Sequence changes in a minibinder against a DUF1768-domain-containing protein

The target is a DUF1768-domain-containing protein from Agaricomycetes incertae sedis.

Target sequence: MSKRSKAKKRQASKKKKKEPILFYEKDAPHYGFTNFSPHSVRYENRVYPTSEHLFQSFKFLEYNPTIAEHIRTYSSRPSVAFSEAKRYQSEVRPDWLIINIEKMKEVLWLKFYQHKDLQSELLATGDAELIENSPVDAFWGNGKNGDGRNELGKALMDIRSLLRG
Starting minibinder, 85 residues: MAKEYTPEEVIEILRSLDKKDAKEFLRSLASNPANKAIKNQLNSGEAFEDDLFKVLKSVFDSEEEADRQLHELESAFNGTIEEEE

Computed backbone of the complex, before any changes:
């Protein structure tokens, strides 16, 4: 059944009402939806300076907790958390490519649960499509040509739905 | 710009640019993945990353923006672990 004929009653109407929300740039709306925003996340009695720190630490936590702790504490800069995780990529848990999206959702759940202002901001986006407008990341964002997988945006939309109940 | 820059030239050029031109330069640099000198320094040269961060912080007058730009450049040259090759 075509999407158009089924959406004749509602779906097409909803799409026309809500334009996609693009987020990425620090000085633009919704920077808090990125893993780089300065929103700390608490997990198992430890504070991670950003959600990026926690996400990158999940690559190591179960198998190499010393590396995970290194990522958490070495720098408050999320780019350093990313680059240190890349430096230790040979030690990343063997199932990472299977669970990476699930772990991103876990990180985002904790972040948006712990920061009520972000939770309210996310819920206020209604049913709008959320797109990480990254010029380079075609897996988590929409990539150079705008045709990326947008897995971060999809994860945020899932968290939005869960928060709504 | 299709030129291949040395790590030292990148630092010197960035020092002379405003925010807008610096963003454009970094994205132009990222579009040339054949620049082996830059890729090698991003992967193994902590001194280059530190120098790059310092100049970016000065140009953008923001630690957060410098951090974002550095990550964007590194991602362009090296990809993320989540991408298939």

Structures and outcomes alike are computed here, not measured, so experiments could well disagree.

Step 1. The first swap was p.Glu64Lys, in the binder's fifth helix, and predicted affinity fell sharply against the starting design. Glu64 had lain against Lys26 and Pro38 of the target. The model could not place the lysine variant reliably, so its new contacts can't be read. A likely reason is charge: an acid suits the neighborhood of target Lys26, whereas a second lysine would be repelled by it. The starting design remained the incumbent.

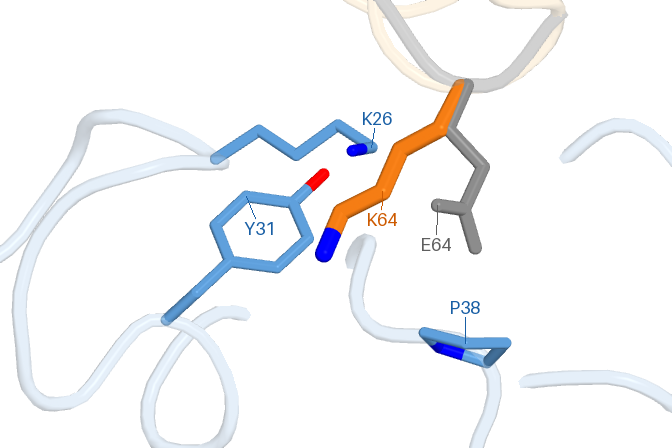
Close-up of p.Glu64Lys laid onto the earlier design's pose, with the old side chain in gray, the new one in orange and target residues Lys26, Tyr31 and Pro38 in blue. Dashes in these pictures mark polar contacts in a single prediction; the discussion ignores those that don't recur across predictions.

Step 2. Next came p.His71Glu, two helical turns further along the same helix. Predicted affinity fell, though less steeply than in the step before. His71 had been packed against target residues Phe36, Ser79 and Phe82, and no dependable placement emerged for the glutamate. With two phenylalanines among its neighbors, this spot probably suits an aromatic ring better than a negatively charged chain. The incumbent was unchanged.

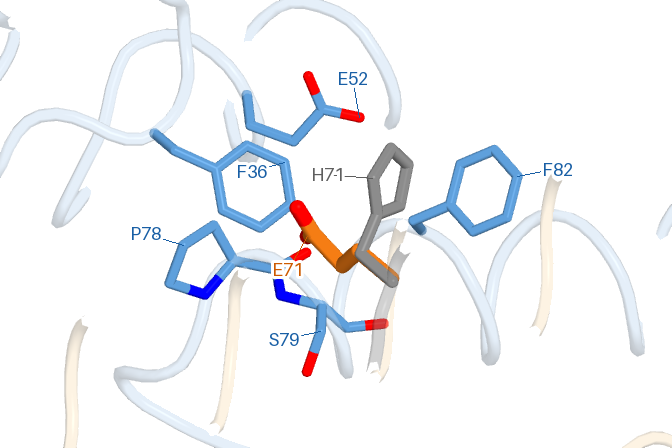
Close-up of p.His71Glu laid onto the earlier design's pose, with target residues Phe36, Glu52, Pro78, Ser79 and Phe82.

Step 3. The swap was p.Arg68His, again in helix 5, and it brought a large rise in predicted affinity. Arg68 had packed on target Tyr24 and Phe36. His68 kept both, added Tyr31, and made a side-chain hydrogen bond to the backbone of Tyr24. Nearby, binder Glu64 also reached Tyr31, Leu70 met Ser79, and Glu72 packed on Tyr24, while Thr80 lost its contact with Phe82. The gain plausibly reflects a compact aromatic ring sitting among aromatic target residues. His68 was carried forward in the new incumbent.

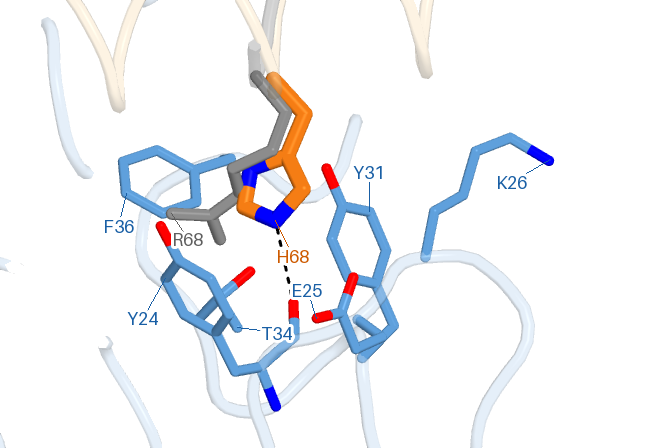
Close-up of p.Arg68His with target residues Tyr24, Glu25, Lys26, Tyr31, Thr34 and Phe36.

Step 4. In p.Ala76Glu, a small residue near the end of helix 5 was replaced by a long, charged one. Predicted affinity fell. Both side chains touched target Val136, and the variant even showed a new salt bridge between binder Glu64 and target Lys26, so the contact list alone doesn't account for the loss. One inference is that a charged group gains little beside a nonpolar valine. Ala76 stayed.

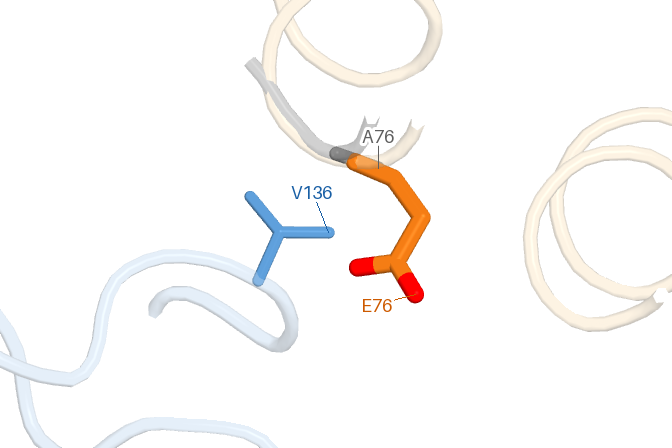
Close-up of p.Ala76Glu with target residue Val136.

Step 5. With p.Glu72Ser, in the middle of helix 5, predicted affinity dropped by a large margin. Glu72 had made a hydrogen bond to target Tyr24 and packed on Tyr24, Pro135 and Val136. Ser72 kept the hydrogen bond but none of the packing, probably because its side chain is so much shorter. Two hydrogen bonds elsewhere also vanished, from binder Glu46 to target Tyr74 and from His68 to the backbone of Tyr24. The incumbent kept Glu72.

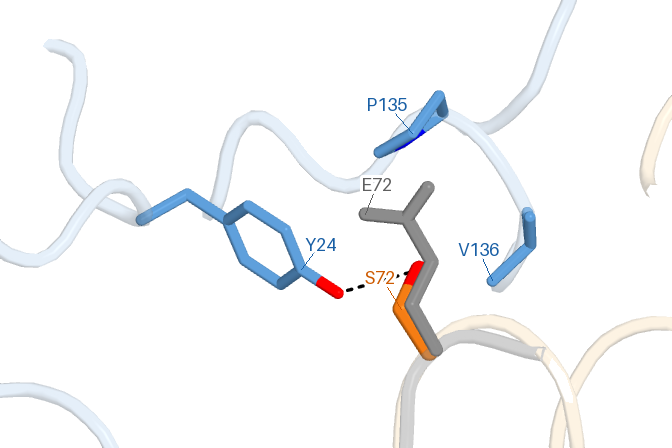
Close-up of p.Glu72Ser with target residues Tyr24, Pro135 and Val136.

Step 6. Position 68 was revisited with p.His68Val, and predicted affinity fell far below the incumbent's. Valine still packed on target Tyr31 and Phe36, but contact with Tyr24 was gone, both the packing and the hydrogen bond to its backbone. Binder Glu64 lost Tyr31 as well, and Leu70 and His71 both lost Ser79. Being nonpolar was evidently not enough in the model; the smaller, non-aromatic side chain seems to fill this aromatic site less well. His68 was retained.

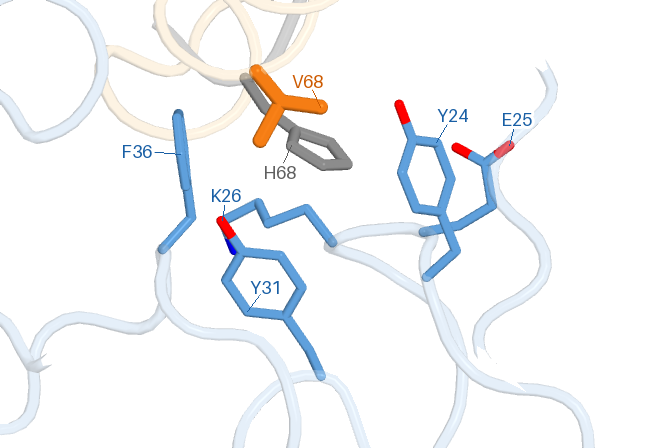
Close-up of p.His68Val with target residues Tyr24, Glu25, Lys26, Tyr31 and Phe36.

Step 7. The swap p.Asp67Tyr changed the residue just before His68, and predicted affinity fell sharply. In the incumbent, Asp67 formed a salt bridge with target Arg77, hydrogen bonds to both the side chain and the backbone of Ser79, and packing on Arg77, Pro78 and Ser79. The tyrosine variant had no trustworthy placement. Tyrosine is bulky and lacks the negative charge that pairs with Arg77, which probably explains the drop. Asp67 stayed in place.

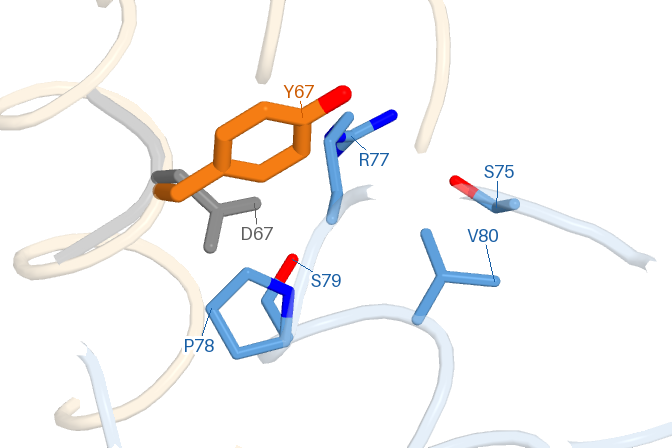
Close-up of p.Asp67Tyr laid onto the earlier design's pose, with target residues Ser75, Arg77, Pro78, Ser79 and Val80.

Step 8. Another swap at position 68, p.His68Glu, was set against the same incumbent, and again the fall in predicted affinity was large. His68 had been packed among target Tyr24, Tyr31 and Phe36; the glutamate could not be positioned with any confidence. Glutamate gives up the ring and brings a negative charge to a largely aromatic patch, a likely poor match. The histidine was kept.

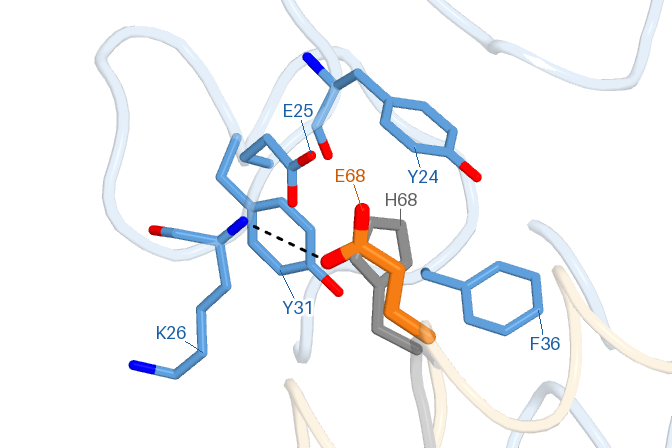
Close-up of p.His68Glu with target residues Tyr24, Glu25, Lys26, Tyr31 and Phe36.

Step 9. Two swaps came together, p.Glu74Lys+p.Glu82Asp, the first late in helix 5 and the second in the C-terminal loop. Predicted affinity rose. Glu74 had only packed on target Phe82; Lys74 packed on Ser79, Phe82 and Ser83 and hydrogen-bonded to both serines, despite lying near the like-charged Arg77. Glu82 had hydrogen-bonded to Trp96 and packed on Asn100. Asp82 formed a salt bridge with Lys59, hydrogen bonds to Trp96 and Trp140, a backbone hydrogen bond to Asn100, and packing on Phe55, Phe139 and Trp140. Binder Glu49 also gained a salt bridge with Arg77. Both sites gained polar contacts, but the pair doesn't show which swap mattered more. Both were carried forward.

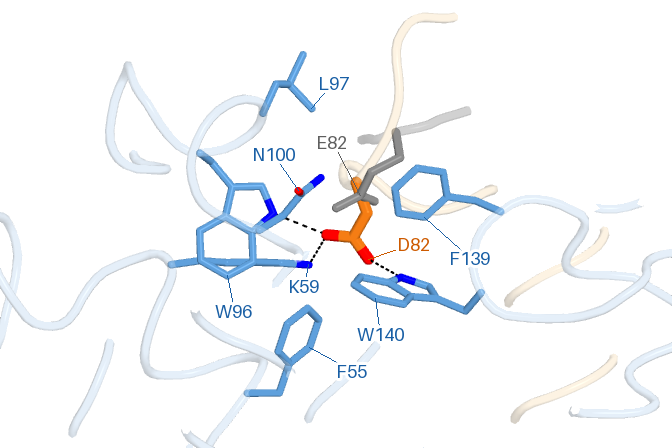
Close-up of p.Glu82Asp with target residues Phe55, Lys59, Trp96, Leu97, Asn100, Phe139 and Trp140.

Step 10. In p.Glu49Ile, on helix 4, an acid gave way to a greasy side chain, and predicted affinity fell. Glu49 had been salt-bridged to target Arg77, while Ile49 held no lasting contact with the target. Lys74 also lost its side-chain hydrogen bond to Ser79 and its packing there. The simplest inference is that an uncharged isoleucine cannot replace the ionic pairing with Arg77. The incumbent kept Glu49.

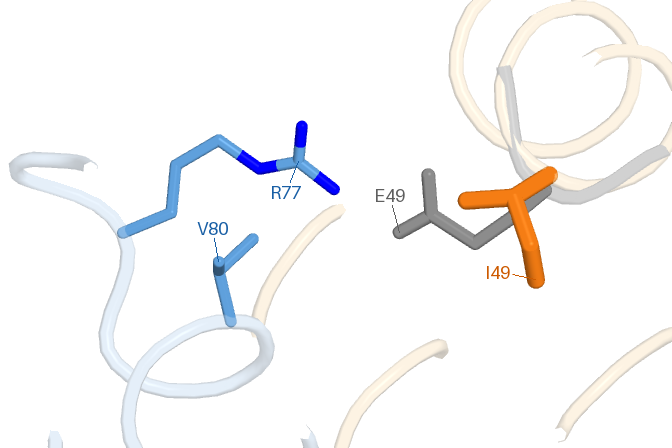
Close-up of p.Glu49Ile with target residues Arg77 and Val80.

Step 11. The swap p.Asp67Met returned to the residue bound to target Arg77 and Ser79. Predicted affinity fell by a wide margin, and the model offered no reliable pose to inspect. Methionine is flexible and nonpolar, so it could not supply the salt bridge to Arg77 or the side-chain hydrogen bonds to Ser79. That loss is the probable cause, in keeping with the tyrosine result. Asp67 remained.

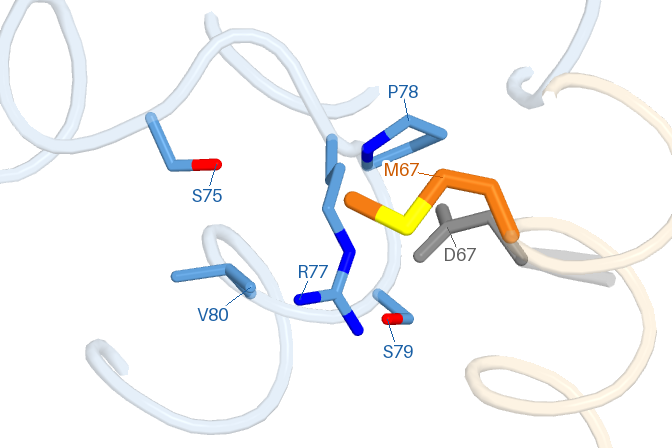
Close-up of p.Asp67Met laid onto the earlier design's pose, with target residues Ser75, Arg77, Pro78, Ser79 and Val80.

Step 12. For p.Leu70Thr, in helix 5, predicted affinity was essentially unchanged. Leucine and threonine alike made only marginal contact with target Arg77 and Ser79, which probably explains the indifference. The hydrogen bond from binder His68 to the backbone of Tyr24 disappeared without any clear penalty, a hint that it is not decisive. With no gain to show, the swap was not carried forward.

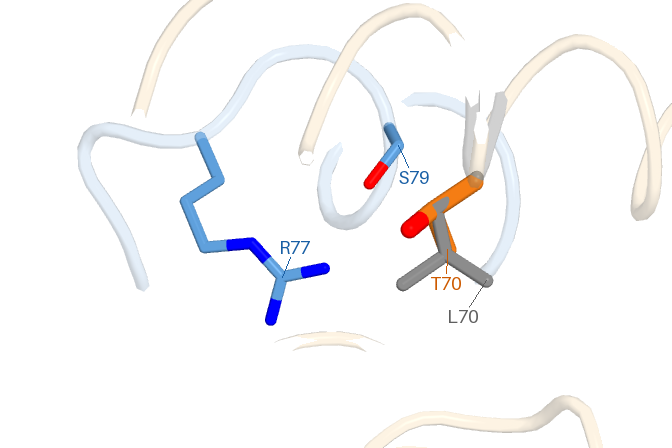
Close-up of p.Leu70Thr with target residues Arg77 and Ser79.

Step 13. The swap p.Ile81Gly removed a whole side chain from the C-terminal loop, beside Asp82, and predicted affinity rose. Ile81 had packed on target Lys59, Gln89 and Val92; Gly81 only grazed Lys86, Trp96 and Leu97. The neighboring Thr80 gained a backbone hydrogen bond to Lys59, while His68 lost its bond to the backbone of Tyr24. On balance these contacts don't clearly explain the gain, though the smaller residue may let the loop settle better. Gly81 joined the incumbent.

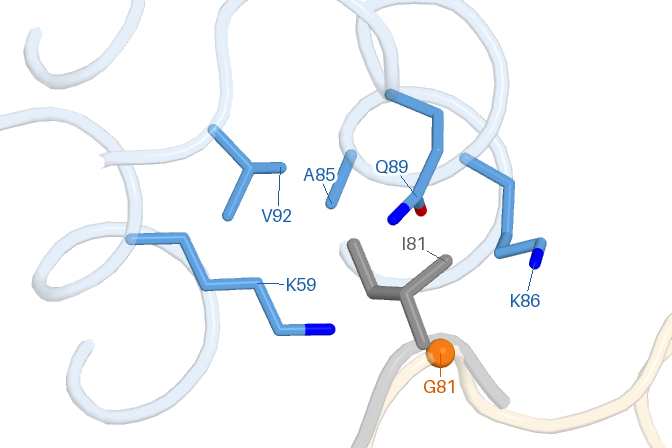
Close-up of p.Ile81Gly with target residues Lys59, Ala85, Lys86, Gln89 and Val92.

Step 14. A third replacement at position 67, p.Asp67Leu, sent predicted affinity sharply down. As with tyrosine and methionine, the variant could not be placed confidently. Leucine is closer to aspartate in size than tyrosine is, yet it fared no better in kind, which points to the missing charge and polarity opposite target Arg77 and Ser79 more than to bulk. Asp67 was kept once more.

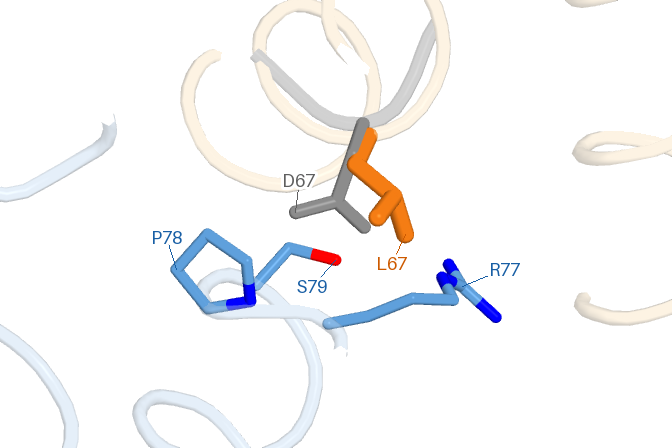
Close-up of p.Asp67Leu laid onto the earlier design's pose, with target residues Arg77, Pro78 and Ser79.

Step 15. The swap p.Ser62Thr, in the loop leading into helix 5, left predicted affinity about where it was. Ser62 had only brushed target Lys26, and Thr62 made no stable contact. Elsewhere, binder Lys19 gained a salt bridge with target Asp27, and Glu65 no longer sat close to the like-charged Glu25. Neither apparent improvement showed in the outcome. The position is probably too peripheral to matter much, and Ser62 stayed.

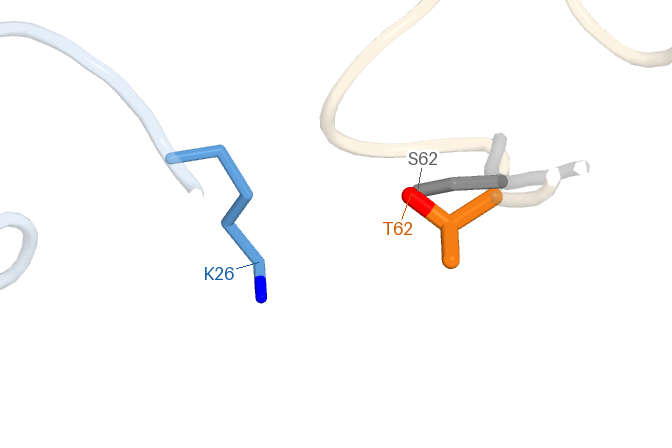
Close-up of p.Ser62Thr with target residue Lys26.

Step 16. In p.Gly79Ala, a single methyl group was added to the loop after helix 5, and predicted affinity fell. Gly79 had lightly touched target Phe82 and Lys86. Ala79 made a backbone hydrogen bond to Lys86, but Asn78 lost its own, and Ser75 lost its packing on Phe82. His68 regained the hydrogen bond to the backbone of Tyr24, with no visible benefit. These exchanges nearly balance, so the contacts leave the fall largely unexplained. Gly79 was retained.

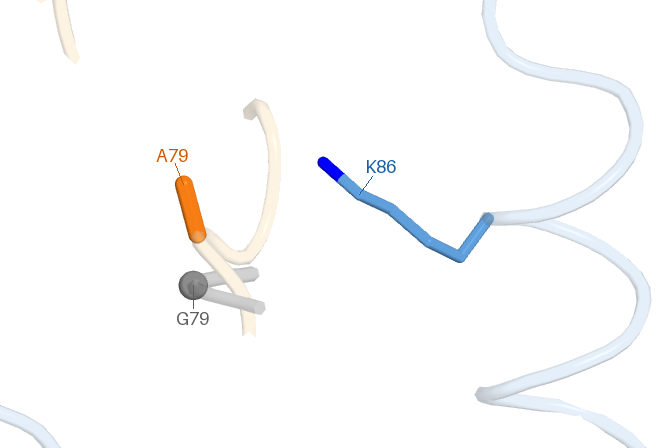
Close-up of p.Gly79Ala with target residue Lys86.

Step 17. The pair p.Arg27Lys+p.Lys74Glu altered helix 2 and undid one of the swaps from step 9. Predicted affinity fell. Lys27 kept the salt bridge with target Glu25 but lost Arg27's packing on Pro135. Glu74 retained only Phe82, giving up the hydrogen bonds to Ser79 and Ser83, and Glu49 exchanged its salt bridge with Arg77 for a hydrogen bond to Ser83. New links from binder Lys23 to Asp27 and from His68 to the backbone of Tyr24 did not compensate. Lost contacts at both sites may have contributed, but their shares can't be separated. The incumbent stood.

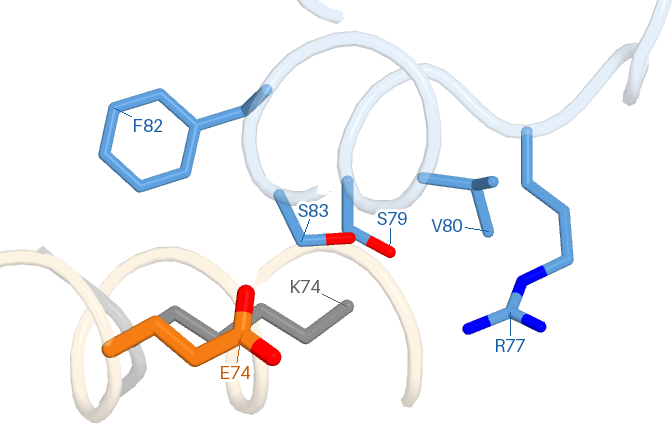
Close-up of p.Lys74Glu with target residues Arg77, Ser79, Val80, Phe82 and Ser83.

Step 18. The last pair was p.Glu49Asp+p.Asp67Ala, and predicted affinity fell sharply. In the incumbent both residues were salt-bridged to target Arg77, and Asp67 also hydrogen-bonded to Ser79. Neither new side chain could be placed reliably. Alanine has no charge for Arg77, and the three earlier solo swaps of Asp67 make its loss a likely contributor. The effect of shortening Glu49 while keeping its charge remains unknown. Neither swap was kept.

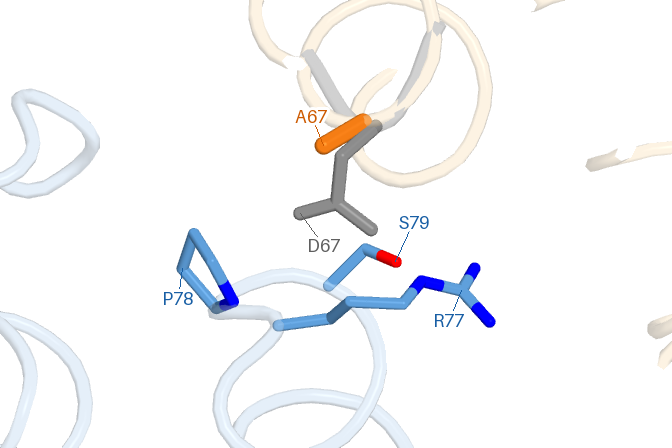
Close-up of p.Asp67Ala laid onto the earlier design's pose, with target residues Arg77, Pro78 and Ser79.

The best design overall was therefore the incumbent from step 13, which carries p.Arg68His, p.Glu74Lys, p.Glu82Asp and p.Ile81Gly. Its predicted affinity was far above that of the starting design.

Final design: MAKEYTPEEVIEILRSLDKKDAKEFLRSLASNPANKAIKNQLNSGEAFEDDLFKVLKSVFDSEEEADHQLHELKSAFNGTGDEEE

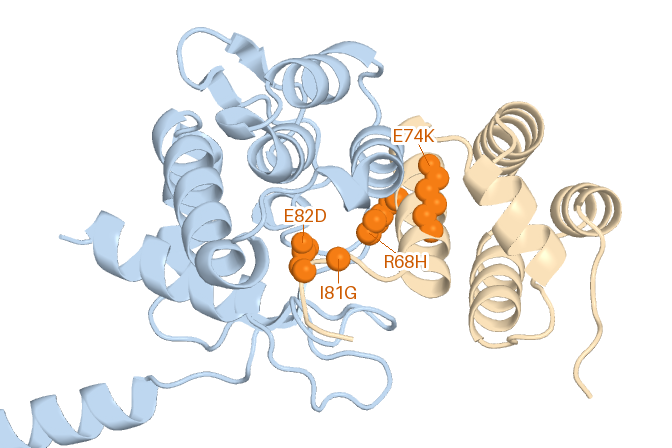
The whole final complex, with the target in pale blue, the binder in pale orange and the side chains that differ from the start shown as orange spheres.

Taken together, the predictions favor a binder whose fifth helix carries most of the interface. Position 67 wants an acid facing target Arg77 and Ser79: tyrosine, methionine and leucine each failed badly there, and alanine did so as part of a pair. Position 68 wants histidine among Tyr24, Tyr31 and Phe36, ahead of arginine, valine and glutamate. Its hydrogen bond to the Tyr24 backbone came and went without tracking the outcome, so the ring's packing looks the safer guide. Position 71 favors histidine over glutamate beside Phe36 and Phe82. Position 72 needs a side chain long enough to hydrogen-bond to Tyr24 while covering Pro135 and Val136, as glutamate does and serine does not.

Around these, charge should complement the target: an acid at position 64 near Lys26, and glutamate rather than isoleucine at position 49 near Arg77. Lysine at 74 and aspartate at 82 look favorable, but they arrived together, and the later reversal at 74 was also paired with another swap, so their separate worth is unsettled. Small residues did better at 76, 79 and 81, although the contacts explain this only in part. Positions 62 and 70 tolerated the single change tried at each. What to avoid is a lysine beside Lys26, an uncharged side chain in place of Asp67, and a negative charge among the target's aromatic residues at positions 68 and 71.